# Mutating a minibinder against a Prunus S-protein homolog

The starting design was an 85-residue, three-helix minibinder modelled against an S-protein homolog from Prunus.

Target: MARFNYGSVALLTMFIFFFTWAGLGRKTRHVRVTNALEGGSTLTVNCRSEDDDIGIQVLQPQDSFEFHFKPTFIGITRFYCGFQLPDASIHWFDVYNHWRDGRDCSECYWVIRDGGPCMFNWDNQQYDICYKWS

Starting design: PPEEEELLRFAAEKAEELRRLRERVRQRRRQGGVGDEDEEADARDHAEFERLMGEFMAELARVEANPENDEAVVEAFREVMGAVL

Structure prediction before any mutation:
């Protein structure tokens, strides 16, 4: 049976993390969030990162807000938002996570539907990359 | 063993250097706000980060190539990566 050193696995994981991290671009990213709720409801959104507070945004139907940033070269850039839906429930979702998104979007455009957020797919120009609320 | 002591000292120094760099970068971003980055300062700190990580990766390769390393050394190198996450 092959010997499997837990320490070696951890170091290899760090090595793989560094190479994948080094291959991710840190060019400026643009995030847009659009209220696509049915029924003409407003959507209240509050987005933050460790270092930034975007502030509370109240979106009328089909309104958007945008922000931009350069991903950090030390640590993992993450912007997480609380979404208050018409039934007063609050749902949290990462509108940017460099681990998930760093290879795939420089313009990360979201529409917020009743069932969850959907991201714009630049390959087919559809909002078809969808997540369910937890 | 003197070799293990040097590796432990190296790892501790790298963790501290990376932690201080991370804090400097974070403090600057908090003061400037989202989207308002200081490109010159960021470029200097990015170059320093790449130098520190290059030094660390070179030593990591030696540690991984030596099957006789103490678990204390392995754990110390693992902690360096924690400083940048």
């Amino acid at each position: 049976m092959a010997r499997f050193n837990y320490g070696s696995v951890a170091l290899l994981t760090m090595f793989i993390f560094f190479f994948t991290w080094a291959g991710l671009g840190r060019k400026t990213r643009h995030v847009r969030v659009t209220n696509a709720l049915e029924g003409g409801s407003t959507l209240t959104v509050n987005c933050r990162s460790e270092d930034d507070d975007i502030g509370i945004q109240v979106l009328q139907p089909q309104d958007s807000f945008e922000f931009h940033f350069k991903p950090t070269f030390i640590g993992i850039t993450r912007f997480y938002c609380g979404f208050q839906l018409p039934d007063a429930s609050i749902h949290w979702f990462d509108v940017y996570n460099h681990w998930r998104d760093g290879r795939d979007c420089s313009e990360c455009y979201w529409v917020i539907r009743d069932g969850g957020p959907c991201m714009f797919n630049w390959d087919n120009q559809q909002y078809d990359i969808c997540y369910k609320w937890s | 063993p003197p070799e293990e002591e040097e590796l432990l000292r190296f790892a501790a120094e790298k963790a501290e250097e990376l932690r201080r760099l991370r804090e400097r970068v974070r403090q600057r971003r908090r003061q400037g706000g989202v989207g308002d980055e200081d490109e010159e300062a960021d470029a200097r700190d990015h170059a320093e980060f790449e130098r520190l990580m290059g030094e660390f990766m070179a030593e990591l390769a030696r540690v991984e190539a030596n099957p006789e390393n103490d678990e204390a050394v392995v754990e110390a190198f693992r902690e360096v990566m924690g400083a940048v996450l």

The binder's first helix and the following loop lay along the target's loops, with binder R26 and R30 facing acidic target D51. Binder R22, V25, H46 and F49 gathered around target F73 and I74, while the second and third helices met the target's largely hydrophobic N-terminal helix. All structures and effects described here are computed predictions, plausible but untested by experiment. Each mutant was compared with the baseline, the best design up to that point.

1. L60->Q was predicted to bind far worse. In the binder's second helix, L60 had rested against target L11; with glutamine, the model could not place the binder reliably. A polar amide may have been a poor substitute at this hydrophobic contact.

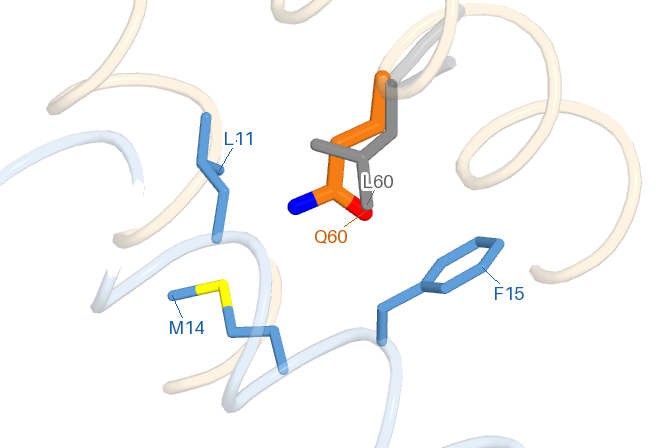
L60->Q overlaid on the earlier pose near target L11, M14 and F15, with the old side chain gray, the new one orange and target residues blue. Throughout, dashed lines are the polar contacts of just the one model drawn; the text goes by what most predictions agree on, which may be fewer bonds.

2. H46->E gave a far lower predicted affinity. The histidine, also in the second helix, had leaned on target F73. The mutant had no dependable pose, so its contacts could not explain the loss.

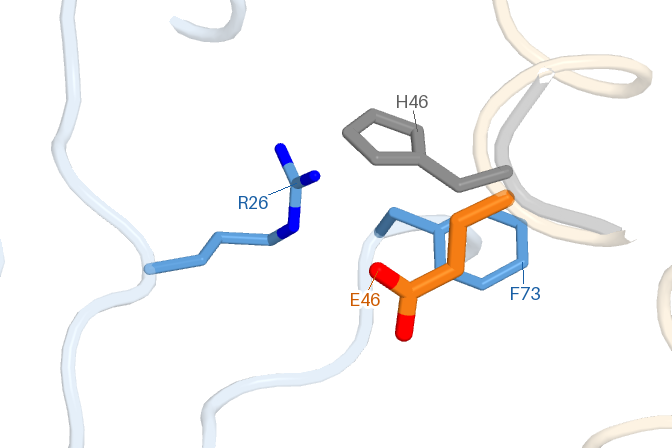
H46->E overlaid on the earlier pose beside target R26 and F73.

3. L60->F/F77->Y was predicted to diminish binding sharply. Binder L60 had met target L11, which F77 in the third helix only grazed. Both replacements added bulk, and the binding mode became uncertain. Crowding was possible, but neither mutation could be singled out.

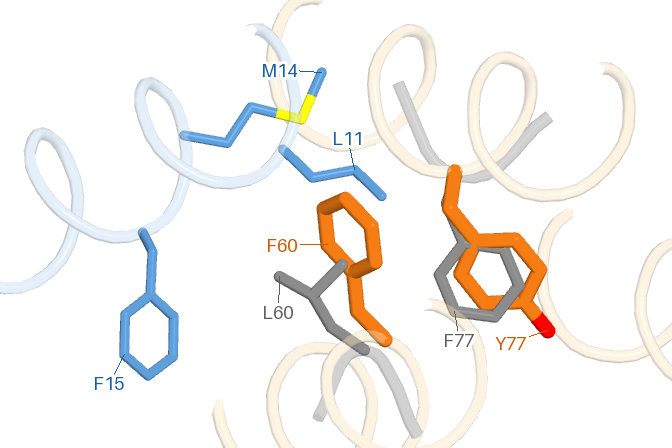
L60->F/F77->Y overlaid on the earlier pose near target L11, M14 and F15.

4. R30->A/V74->A was predicted to bind much worse. Binder R30 had formed a salt bridge with target D51, and binder V74 had sat against target G7. Alanine removed the charge from one site and shrank the other, and no convincing pose emerged. Either change could have been responsible.

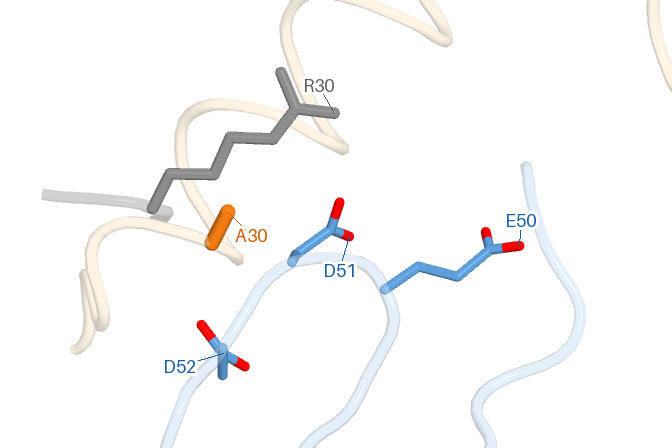
R30->A beside target E50, D51 and D52.

5. With M53->E, predicted affinity fell steeply. This second-helix methionine had made no consistent target contact, yet the mutant could not be positioned with confidence. The contacts gave no explanation, though a charge near target F18 and W21 may have been unfavorable.

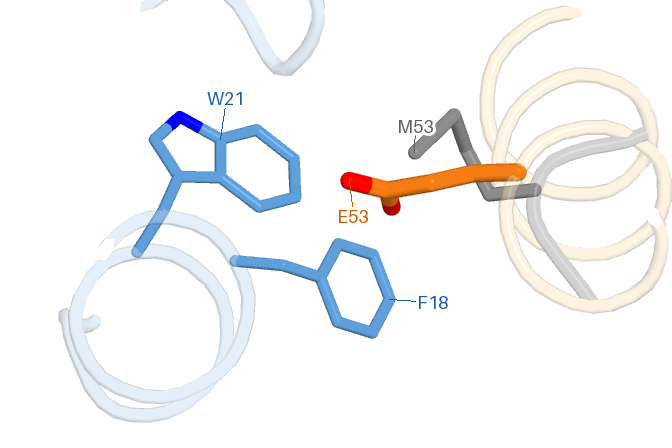
M53->E overlaid on the earlier pose near target F18 and W21.

6. R78->T was predicted to bind worse. The third-helix arginine had just brushed target G7, whereas threonine made no lasting contact. So faint a contact hardly accounted for the result; threonine's weaker preference for helices may have contributed. The starting design remained the baseline.

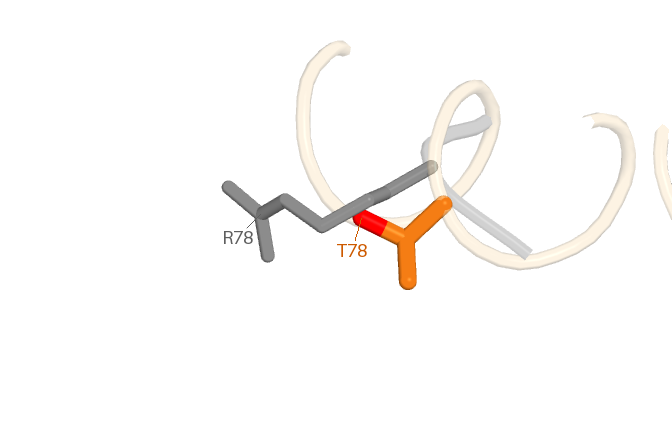
R78->T with the old binder overlaid on the new pose and no target residue close enough to draw.

7. D70->E was predicted to boost binding. The aspartate in the third helix had no regular partner on the target, while glutamate, one methylene longer, just reached target G7. Extra reach or better helix formation may have helped, since the charge was unchanged. This mutant became the baseline.

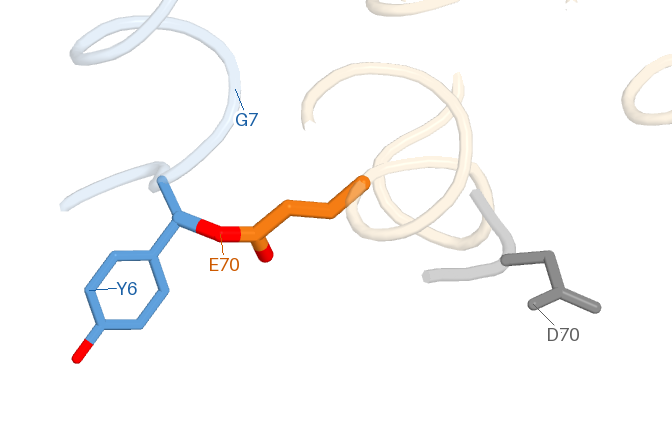
D70->E near target Y6 and G7, with the old binder overlaid on the new pose.

8. L60->Q, on the new baseline, lowered predicted affinity. Leucine now only skimmed target L11, whereas glutamine met target V9 and A10 and hydrogen-bonded to T13 in a shifted pose. Binder F49 gained target F17 and W21, but binder R29 lost target D51 and binder V34 lost target D52. The new contacts apparently did not make up for those lost along the acidic loop.

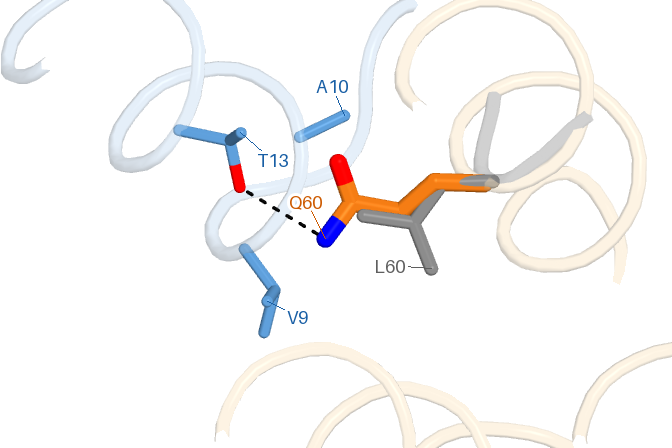
L60->Q near target V9, A10 and T13, with the old binder overlaid on the new pose.

9. H46->E left predicted affinity about the same on this baseline. Glutamate kept the contact with target F73 and replaced histidine's hydrogen bond to target R26 with a salt bridge. Elsewhere, binder F49 gained target W21, while binder E39 lost its salt bridge to target K70. Gains and losses may have cancelled, and the mutation was not kept. The contrast with mutant 2 suggested that its effect depended on the background.

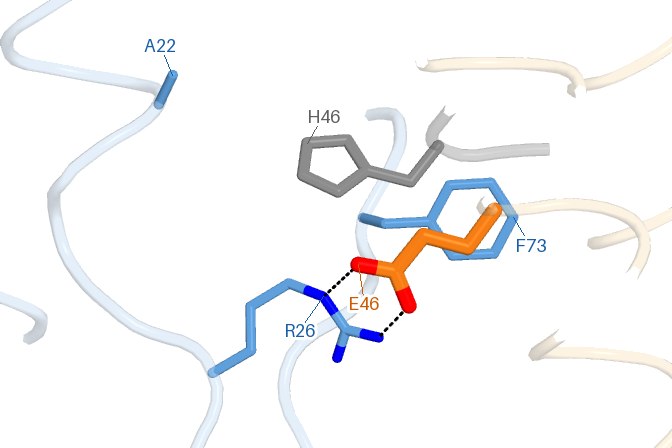
H46->E beside target A22, R26 and F73.

10. R22->K was predicted to bind better. Both side chains lay against target I74 from the first helix, and the only contact change was that binder V84 lost I74. Lysine's slimmer tip might have fitted this hydrophobic residue more comfortably, but the contacts did not explain the gain. The baseline now carried E70 and K22.

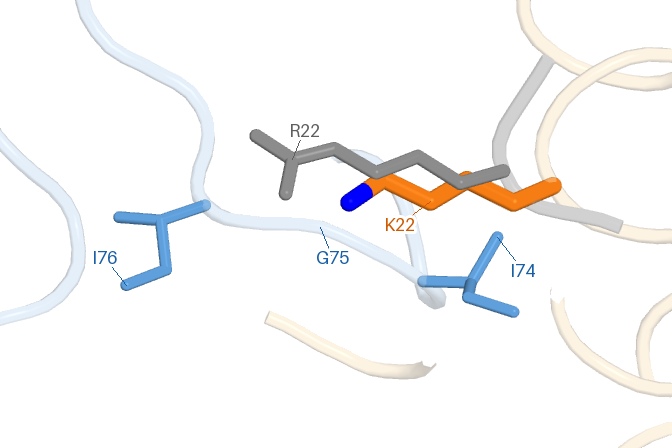
R22->K beside target I74, G75 and I76.

11. E39->D made no appreciable difference to predicted binding. The shorter acid, early in the second helix, preserved the salt bridge with target K70, and binder L21 picked up target I74. Either length seemed adequate, and the baseline kept glutamate.

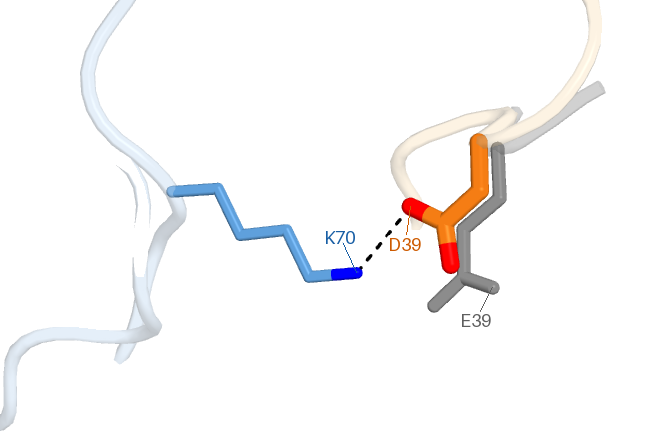
E39->D beside target K70.

12. R29->V was predicted to diminish binding. From the first helix, arginine had touched target D51 and T72 and hydrogen-bonded to the backbone of target K70. Valine retained only D51. The pose shifted, with binder L85 gaining target W21 and binder F77 losing target L11. Arginine's reach and hydrogen bonding probably helped hold the binder in register.

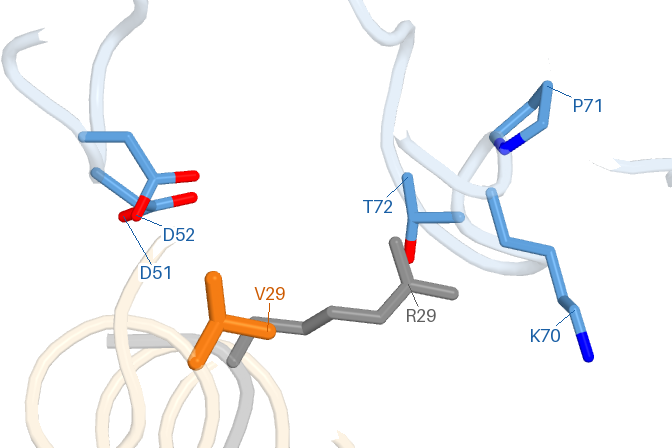
R29->V near target D51, D52, K70, P71 and T72.

13. For L85->P, predicted affinity was far lower. The binder's terminal leucine had nestled against target I76, whereas proline made only glancing contact with G75 and I76. Its compact ring probably covered less hydrophobic surface and may also have constrained the end of the chain.

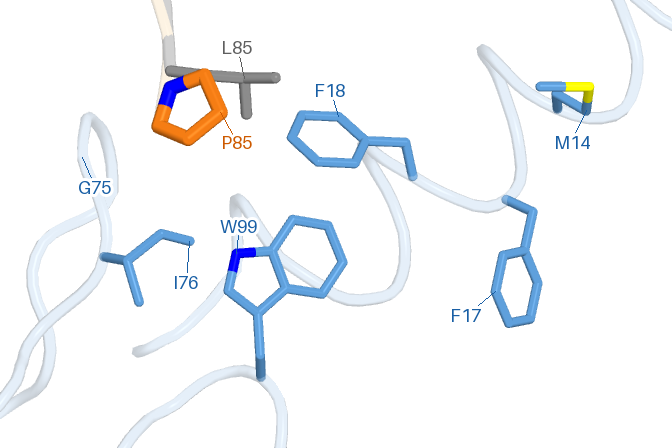
L85->P among target F17, F18, G75, I76 and W99.

14. V34->D was predicted to bind worse. In the loop after the first helix, valine had contacted target D52, I54 and F79, with a backbone hydrogen bond to D52. Aspartate held none of these, and binder E37 and E39 also lost their links to target K70. An acid was probably ill suited to a hydrophobic patch bordered by another acid.

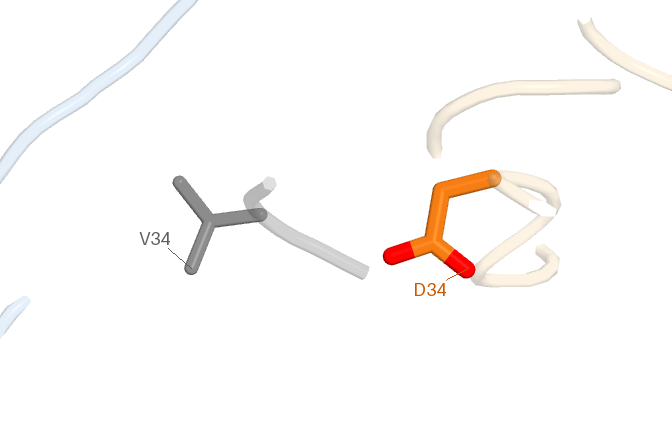
V34->D with the old binder overlaid on the new pose and no target residue close enough to draw.

15. H46->E/E64->A raised predicted affinity. Binder E46 kept the contact with target F73 and added a salt bridge to target R26, while alanine gave up binder E64's hydrogen bond to target S8. In the third helix, V74 gained target M14, and F77 traded target L11 for F18. The helix may have settled more favorably, although the gain could not be assigned to either mutation, since neither was tried alone on this baseline. Both were carried forward.

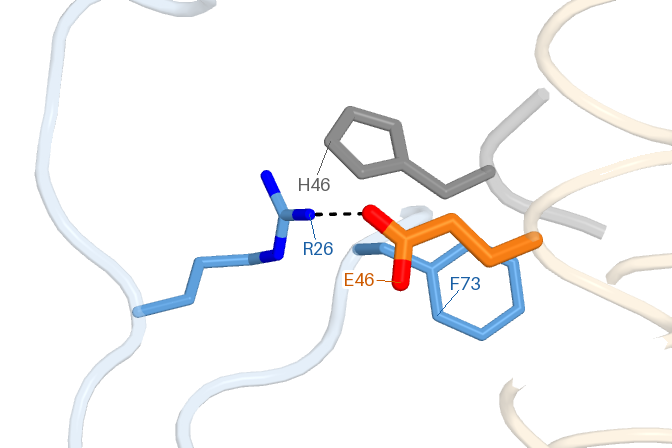
H46->E beside target R26 and F73.

16. L85->Y was predicted to bind worse. Leucine had by now engaged target F17, W21 and I76. Tyrosine hydrogen-bonded to W21 and touched G75 and I76 but lost F17, and neighboring binder V84 lost W21. Together with the proline result, this suggested that leucine's size and shape suited the site. It was retained.

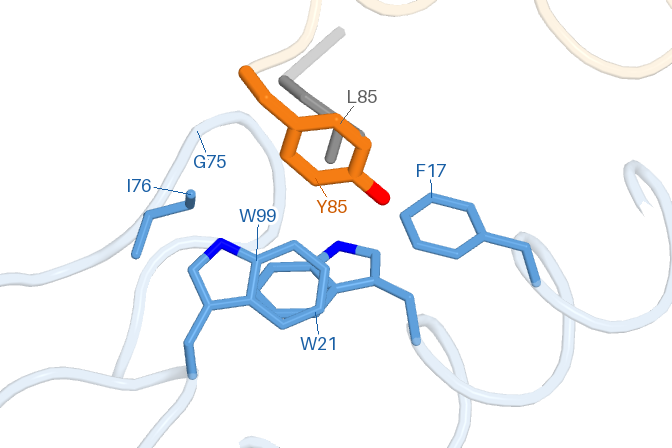
L85->Y among target F17, W21, G75, I76 and W99.

The best design was mutant 15, which differed from the start by R22->K/H46->E/E64->A/D70->E. It was predicted to bind far better than the starting design, with a confidently modelled interface.

Final design: PPEEEELLRFAAEKAEELRRLKERVRQRRRQGGVGDEDEEADARDEAEFERLMGEFMAELARVAANPENEEAVVEAFREVMGAVL

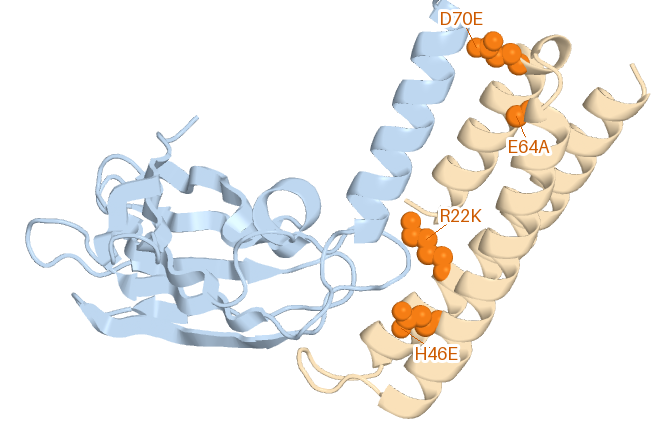
The final complex, with the target pale blue, the binder pale orange and side chains that differ from the start as orange spheres.

Overall, the predictions favored a binder that joined the target's loops to its hydrophobic helix. At the loops, binder R26 and R30 supplied positive charge to the acidic pair E50 and D51, binder R29 reached the K70 backbone, and nonpolar binder V34 covered I54 and F79. Target F73 and I74 were enclosed by binder L21, K22, V25 and F49, with binder E46 alongside pairing with target R26. The target helix was met by hydrophobic binder M53, V73, V74, F77, M81 and L85, and by binder E70 near target G7 and S8.

Among binder positions, the predictions preferred lysine at 22, glutamate at 70 and leucine at 60 and 85. They accepted either acid at 39 and favored glutamate at 46 only in combination with alanine at 64. They argued against acids at 34 or 53, short replacements for arginine at 29 or 78, glutamine at 60, and proline or tyrosine at 85, even where the replacement offered a new hydrogen bond.